Student: The target is a bacterial UPF0033 domain-containing protein: MKVDRELDLRGEVCPFTFVKSKLIIEQMNIGEVLKVILDYYPSVENVPKSMKEEYQEVLAVKQIGENLWEVYIRKAR

The starting nanobody, numbered sequentially along its chain, is: QVQLQESGGGLVQAGGSLRLSCAASGNTSSIGYMGWYRQAPGKEREFVAGIFGGSTYYADSVKGRFTISRDNAKNTVYLQMNSLKPEDTAVYYCAAVPRGEVESYWGQGTQVTVSS

Predicted structure:
């Protein structure tokens, strides 16, 4: 999967994780993919949920280590 | 480049009120998010309140007691803190995130001390 932007949000908590994700994806082109790196479990639930409410496409939520996740979001709108 | 300056901190008795201000300067037209965080001695920094796109967000510990507001004409965000408790004692930091950036800008902090 091609990733157009990466956003490392390790050390961040809600709602800051969603806020930064939204601000970045707003500047992206439709069809582009944002990878978000998270180490705070409530954000792993909240970021995908909030992005779906913004009508973006959540492609994957992958746990890649202990307390480490990647979320892949395609800009759809 | 955004600079943030907090003010309004101080010493107050439990049950009292304080109003914090955070004035933004520099390239302020691109700011999308502004918020307040706090750090008590020996604890990690925690989210308090934020304002983003006309929506406000609060930590559960402050809901109903604190109110965040923003004056876009003055590029200033306020935190009205009511019914203060000793556990609200902390250094309060203002944060801002410009649109399209990953970097957060932080103020130097303002001390709030709530005595019993």

Tutor: All structures and binding outcomes here are computed predictions, not measurements.

Student: What comes of the first trial, with p.Phe52Ile and p.Tyr57Leu in CDR2 and p.Val97Ile in CDR3?

Tutor: The calculation strongly favors it, and it becomes the current lead. The starting nanobody has no reliable docking position, but this variant does. Ile52 rests against the target's Val19, Lys22 and Leu23, and Ile97 against its Phe16, Lys20 and Leu23, while Leu57 only grazes its Pro15 and Val19. Branched aliphatic side chains plausibly suit this largely hydrophobic helical surface, though no replacement can be credited alone.

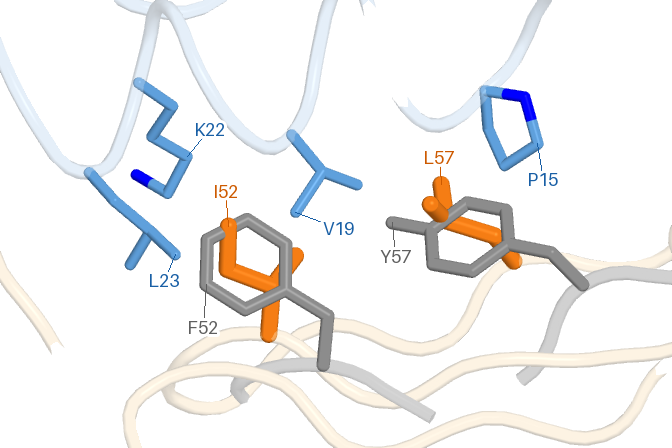
Replacements p.Phe52Ile and p.Tyr57Leu with target Pro15, Val19, Lys22 and Leu23, showing old side chains in gray, new ones in orange and target residues in blue. Each close-up shows one of several predicted models, with close polar atoms joined by dashes; only those that persist from model to model count as bonds in the text.

Student: How about p.Tyr33Val in CDR1, with p.Leu57Phe and p.Glu101Asp?

Tutor: That set is strongly disfavored, and no dependable pose remains. In the current lead, Tyr33 lies against the target's Phe16 and Val19, whereas Leu57 and CDR3's Glu101 make only light contact. Losing the broad tyrosine ring is a plausible cause, but the other replacements may contribute.

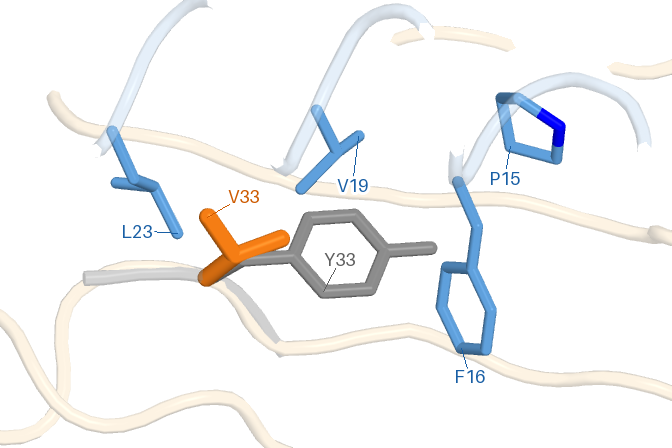
Replacement p.Tyr33Val, laid onto the earlier design's pose, with target Phe16 and Val19.

Student: And p.Tyr33Val paired with p.Gly32Phe?

Tutor: Again the calculation is heavily against it. Gly32 in CDR1 just brushes the target's Leu23, and the variant has no credible placement. A neighboring phenylalanine evidently does not make up for the shortened residue 33, and it might itself crowd the interface.

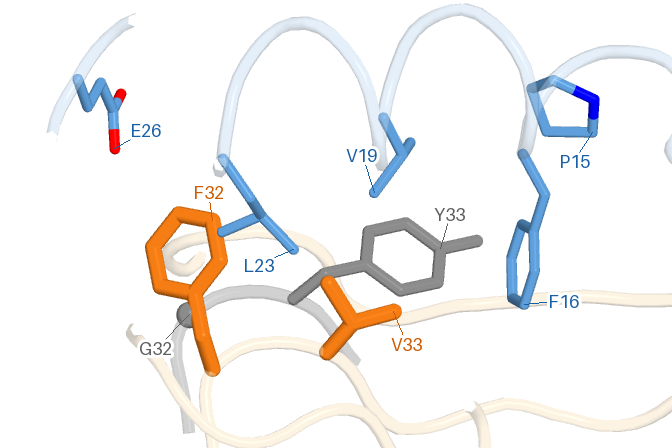
Replacements p.Tyr33Val and p.Gly32Phe with target Phe16, Val19 and Leu23.

Student: What does p.Ser104Trp do by itself in CDR3?

Tutor: It is sharply disfavored. Ser104 sits against the target's Phe16, and with tryptophan there the binder no longer docks convincingly. An aromatic partner can suit phenylalanine, but I infer that this spot cannot accommodate a large, rigid double ring.

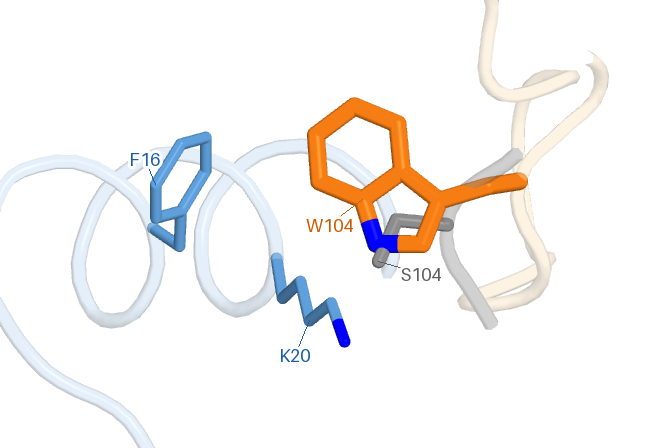
Replacement p.Ser104Trp with target Phe16 and Lys20.

Student: Suppose we combine p.Gly32Ala, p.Leu57Tyr and p.Glu101Arg.

Tutor: The calculation disfavors this by a wide margin. The old residues only skim the target: Gly32 at its Leu23, Leu57 at its Pro15 and Val19, and Glu101 at its Ile24. Yet the variant loses its defined pose. Such light contacts do not reveal whether the added methyl, the restored tyrosine or the charge reversal is responsible.

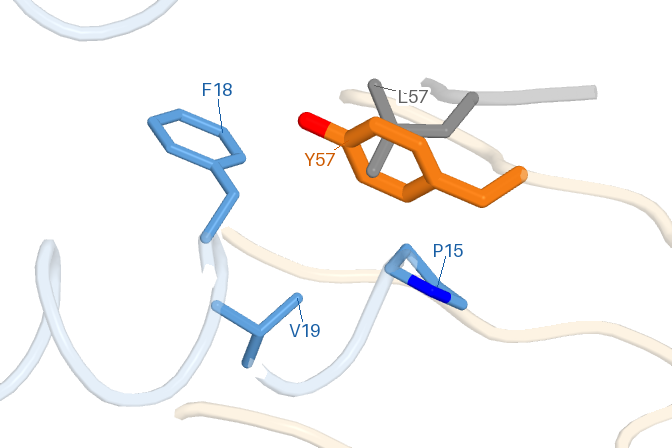
Replacement p.Leu57Tyr with target Pro15, Phe18 and Val19.

Student: What about p.Val102Leu in CDR3?

Tutor: The calculation is essentially indifferent, so the current lead stays. Val102 contacts Leu7 on a target strand, whereas leucine leans on the target's helical Lys20, Leu23 and Ile24. Both hydrogen-bond to that Lys20 through their backbone. One hydrophobic contact surface seems to be traded for another without net benefit.

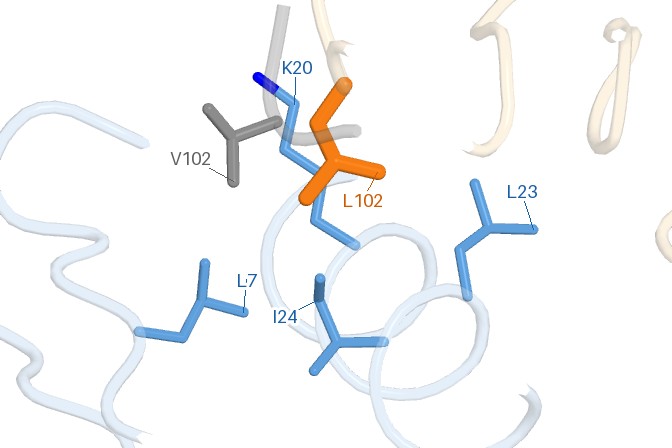
Replacement p.Val102Leu with target Leu7, Lys20, Leu23 and Ile24.

Student: How does p.Tyr33Asp fare alongside p.Arg99His?

Tutor: It is heavily disfavored, with no trustworthy pose. Arg99 in CDR3 only brushes the target's Leu23 and Gln27, while Tyr33 covers its Phe16 and Val19. A short, charged aspartate is probably a poor substitute against those nonpolar residues, although the histidine's share is unknown.

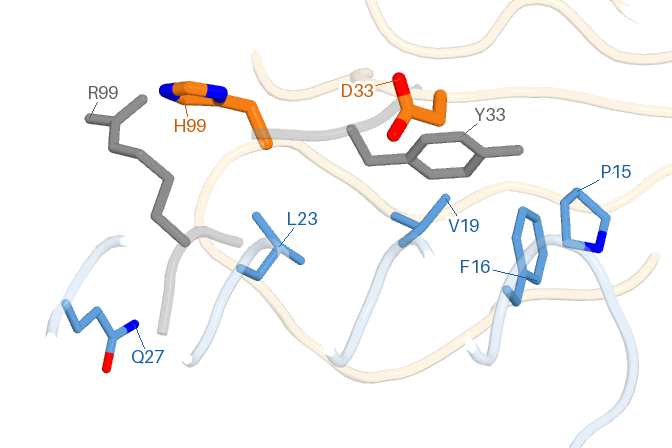
Replacements p.Tyr33Asp and p.Arg99His with target Phe16, Val19, Leu23 and Gln27.

Student: What happens with p.Val102Asp and p.Ser104Glu?

Tutor: This pair is favored by the calculation and becomes the current lead. Asp102 keeps valine's contact with the target's Leu7 and the backbone hydrogen bond to its Lys20. Glu104 still lies against the target's Phe16 and adds a salt bridge to that lysine, while the binder's Arg99 settles onto target Gln27. The salt bridge may help enough to offset Glu104's closeness to the target's like-charged Glu12, but the two replacements are not separated.

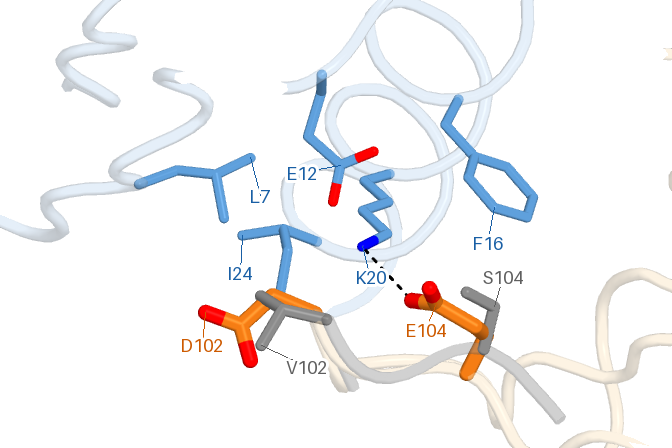
Replacements p.Val102Asp and p.Ser104Glu with target Leu7, Glu12, Phe16 and Lys20.

Student: And p.Pro98Tyr with p.Glu103Lys, both in CDR3?

Tutor: The calculation favors them, and both carry forward into the current lead. Tyr98 merely grazes the target's Leu23, as proline did, and Lys103 makes no lasting contact where glutamate brushed the target's Lys20. Their own contacts do not explain the gain. However, the binder's Asp102 and Glu104 now both press against that lysine, suggesting that the loop sits better.

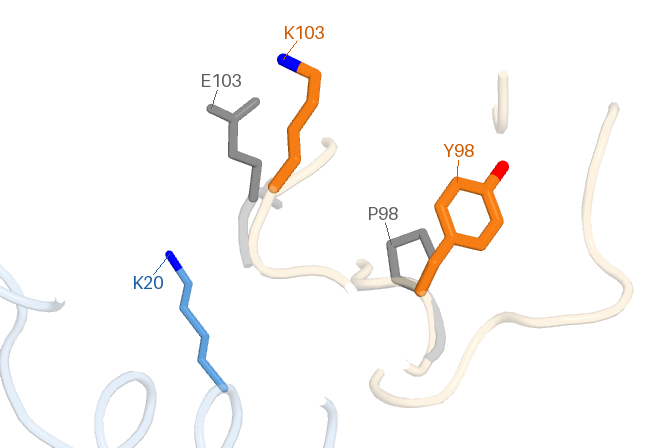
Replacements p.Pro98Tyr and p.Glu103Lys with target Lys20.

Student: What is the outcome for p.Glu101Asp plus p.Asp102His?

Tutor: They are strongly disfavored. Asp101 gives up glutamate's light touch on the target's Leu23 and Ile24. His102 adds those two contacts to Leu7 and Lys20 on the target, and hydrogen-bonds to that lysine's backbone, replacing the bond from the binder's own backbone. Leu57 also gains packing on target Phe18. But Arg99 stops packing on target Gln27, and Gly100 loses its backbone hydrogen bonds to target Arg5 and Leu23. The extra packing may come at the cost of a displaced loop.

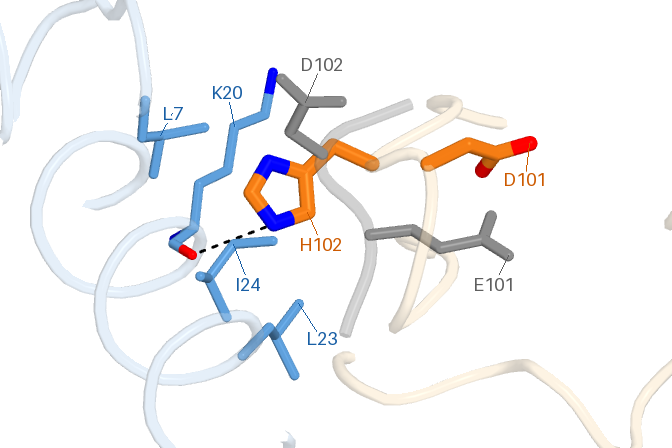
Replacements p.Asp102His and p.Glu101Asp with target Leu7, Lys20, Leu23 and Ile24.

Student: How about p.Ile52Gly together with p.Arg99His?

Tutor: The calculation weighs heavily against them, and the docking becomes uncertain. Glycine removes the side chain that covers the target's Val19, Lys22 and Leu23, while histidine shortens the one reaching its Gln27. Either loss could matter, although stripping away Ile52's hydrophobic surface looks especially costly.

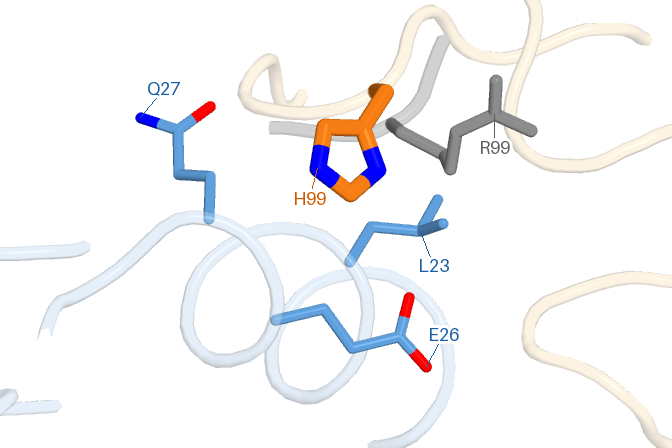
Replacement p.Arg99His with target Leu23, Glu26 and Gln27.

Student: What do p.Tyr98Phe and p.Gly100Val do?

Tutor: They are disfavored by a large margin. Phe98 skims the target's Leu23 just as tyrosine does, but Val100 only brushes its Gln27, losing glycine's backbone bonds to its Arg5 and Leu23. Arg99 comes away from that Gln27, and Leu57 gains packing on target Phe18. Asp102 trades its target Leu7 contact and backbone bond for a salt bridge to target Lys20, close to the repelling target Glu12. I suspect valine distorts the loop, though this pair cannot establish that.

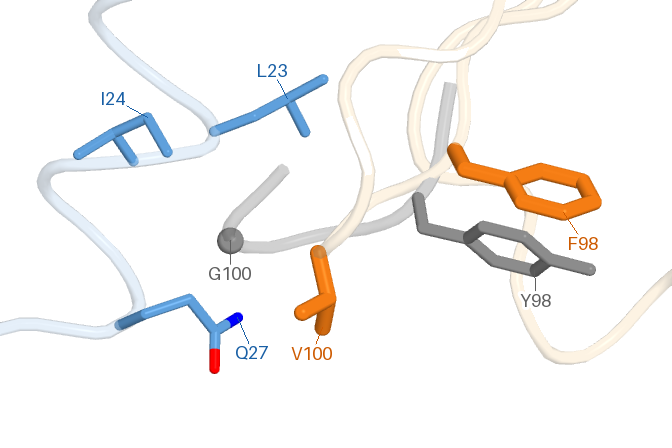
Replacements p.Gly100Val and p.Tyr98Phe with target Leu23, Ile24 and Gln27.

Student: And p.Ile97Arg alone?

Tutor: It is strongly disfavored and leaves no reliable pose. Ile97 nestles among the target's Phe16, Lys20 and Leu23. Arginine would bring a long, positively charged side chain into nonpolar surroundings beside a lysine, so both shape and charge probably fit badly.

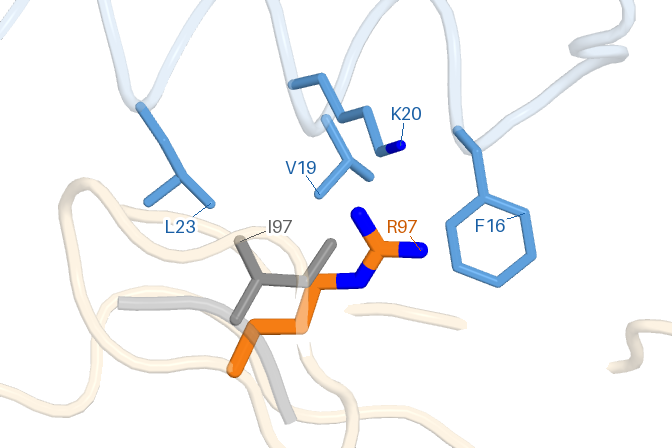
Replacement p.Ile97Arg with target Phe16, Val19, Lys20 and Leu23.

Student: What about p.Tyr33Val combined with p.Glu101Tyr?

Tutor: This too is heavily disfavored by the calculation, without a convincing docked position. Glu101 only grazes the target's Leu23 and Ile24, while Tyr33 lies on its Phe16 and Val19. Valine at 33 has now lost the pose with three different sets of partners, which implicates it without isolating it.

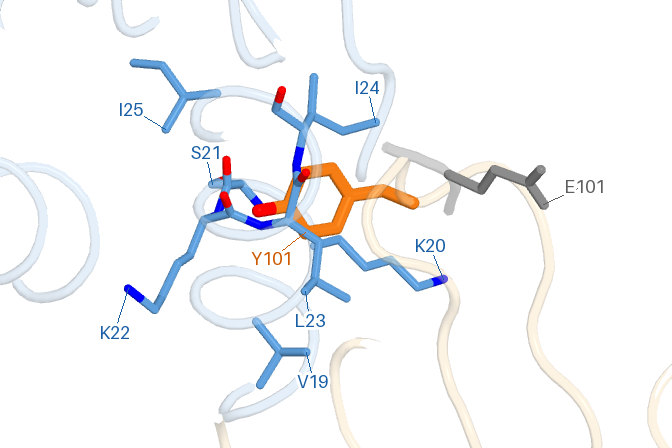
Replacement p.Glu101Tyr, laid onto the earlier design's pose, with target Lys20, Leu23 and Ile24.

Student: How does p.Gly100Leu do on its own?

Tutor: The calculation strongly disfavors it. Like valine, leucine just brushes the target's Gln27 and loses the backbone bonds to its Arg5 and Leu23. The binder's Arg99, Asp102 and Glu104 lose packing on target Gln27, Leu7 and Lys20, respectively. New contacts from framework Tyr37 to target Pro15, and from Leu57 to target Phe18, do not compensate. Glycine's small size and flexibility probably let the loop's backbone approach the target closely.

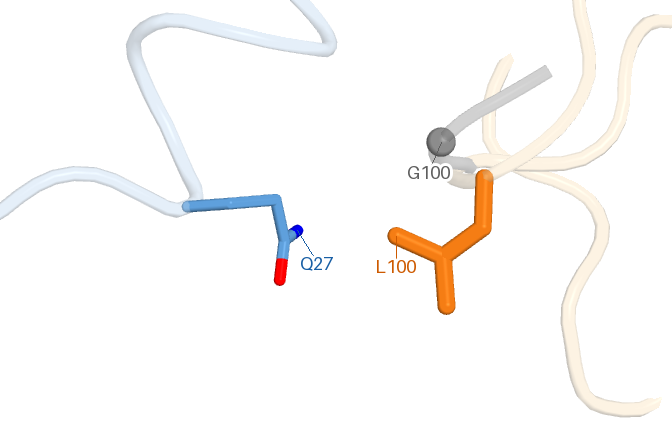
Replacement p.Gly100Leu with target Gln27, the old binder laid onto the new pose.

Student: What follows from p.Asp102Thr?

Tutor: It is favored, and this variant takes over as the current lead. Threonine keeps the backbone hydrogen bond and packing with the target's Lys20, and contacts its Ile24 instead of its Leu7. A small, uncharged side chain with a methyl group may suit that isoleucine better than aspartate does. Arg99's packing on target Gln27 and Gly100's bond to target Arg5 both disappear, so neither seems essential. Gly100's bond to target Leu23 remains.

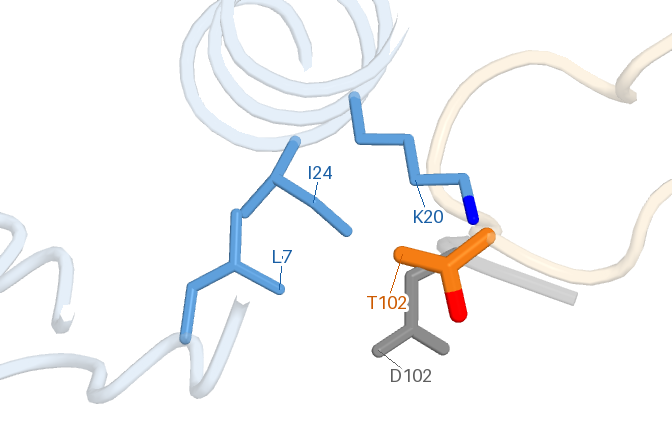
Replacement p.Asp102Thr with target Leu7, Lys20 and Ile24.

Student: Suppose we make p.Ile97Ser and p.Gly100Asn.

Tutor: The result is sharply disfavored, and no pose can be trusted. Serine offers little of isoleucine's nonpolar surface to the target's Phe16, Lys20 and Leu23. Asparagine adds a side chain where glycine bonds backbone to backbone with that Leu23. Earlier single replacements show both positions to be sensitive, so either could be responsible.

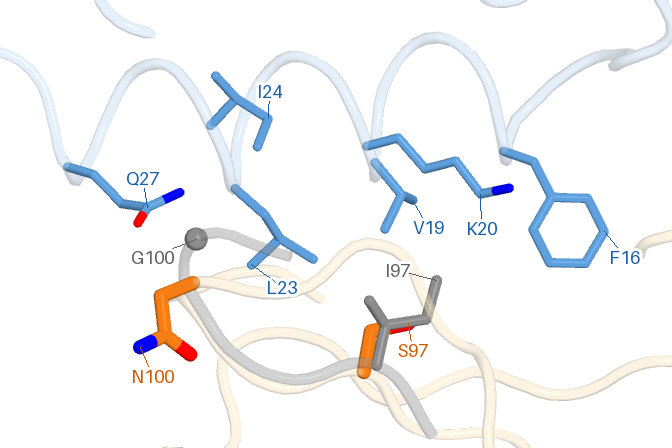
Replacements p.Gly100Asn and p.Ile97Ser with target Phe16, Lys20 and Leu23.

Student: And p.Glu101Pro with p.Thr102Ile?

Tutor: The calculation disfavors them strongly. Pro101 loses glutamate's faint contacts with the target's Leu23 and Ile24. Ile102 adds that Leu23 to threonine's packing on target Lys20 and Ile24, but its backbone bond to the lysine disappears, as does Gly100's to the leucine. Since leucine at 102 was tolerated in an earlier lead, proline's constraint on the backbone is a reasonable, though unproven, suspect.

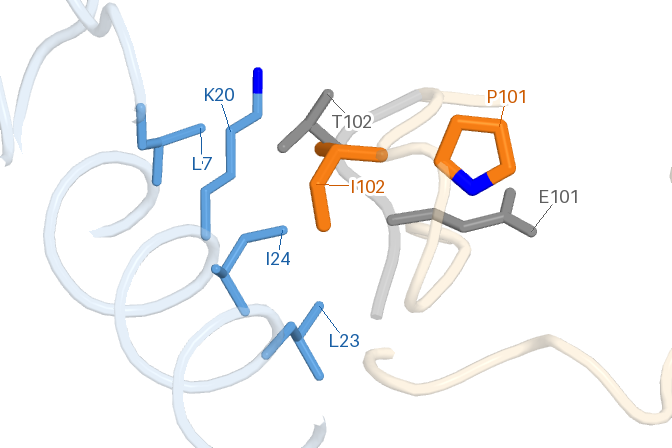
Replacements p.Thr102Ile and p.Glu101Pro with target Leu7, Lys20, Leu23 and Ile24.

Student: What about p.Leu57Trp and p.Glu101Trp?

Tutor: They are disfavored, though less severely than the previous pair. Leu57 lightly touches the target's Pro15, Phe18 and Val19, whereas Trp57 leans firmly on its Phe18 and Lys22. Trp101 only skims the target's Leu23 and Ile24, as glutamate does. Meanwhile Ile52 loses its packing on target Val19, so the bulk at 57 may gain contact at its neighbor's expense. The current lead stays.

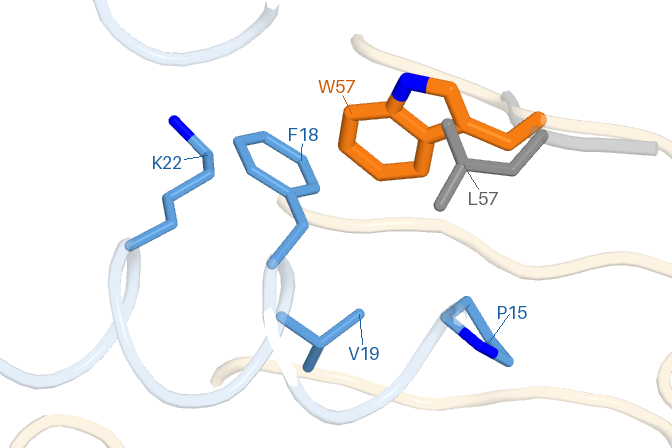
Replacement p.Leu57Trp with target Pro15, Phe18, Val19 and Lys22.

Student: Which design comes out best overall?

Tutor: The one carrying p.Phe52Ile, p.Tyr57Leu, p.Val97Ile, p.Pro98Tyr, p.Val102Thr, p.Glu103Lys and p.Ser104Glu. The calculation favors it greatly over the start and is confident in its interface.

Its sequence is: QVQLQESGGGLVQAGGSLRLSCAASGNTSSIGYMGWYRQAPGKEREFVAGIIGGSTLYADSVKGRFTISRDNAKNTVYLQMNSLKPEDTAVYYCAAIYRGETKEYWGQGTQVTVSS

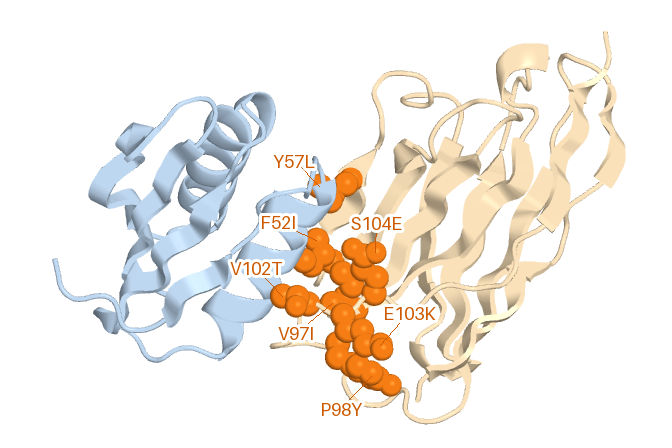
The whole final complex, with the target pale blue, the binder pale orange and side chains that differ from the start as orange spheres.

Student: So what does this target want from a binder?

Tutor: The predictions favor hydrophobic coverage of its helical surface from Pro15 to Ile24. The binder's Tyr33, Tyr37, Ile97 and framework Trp106 gather around target Phe16, and framework Phe47 meets target Pro15, though those framework positions were never varied. Tyr33 and Ile52 cover target Val19, and Ile52 and Ile97 share target Leu23. That suggests keeping an aromatic ring at 33 and branched aliphatic side chains at 52 and 97.

In CDR3, the predictions favor glycine at 100, bonded to the backbone of target Leu23, and a small, uncharged threonine at 102, whose backbone bonds to target Lys20. A flexible glutamate at 104 pairs with that lysine. Tyr98 and Lys103 are favored as a pair, perhaps acting indirectly.

The predictions argue against arginine at 97, tryptophan at 104 and bulk at 100. With less certainty, because other replacements came along, they argue against shrinking 33, 52 or 97 and against aromatic rings at 57. Above all, they disfavor gaining extra packing at the expense of the backbone hydrogen bond between the binder's Gly100 and the target's Leu23.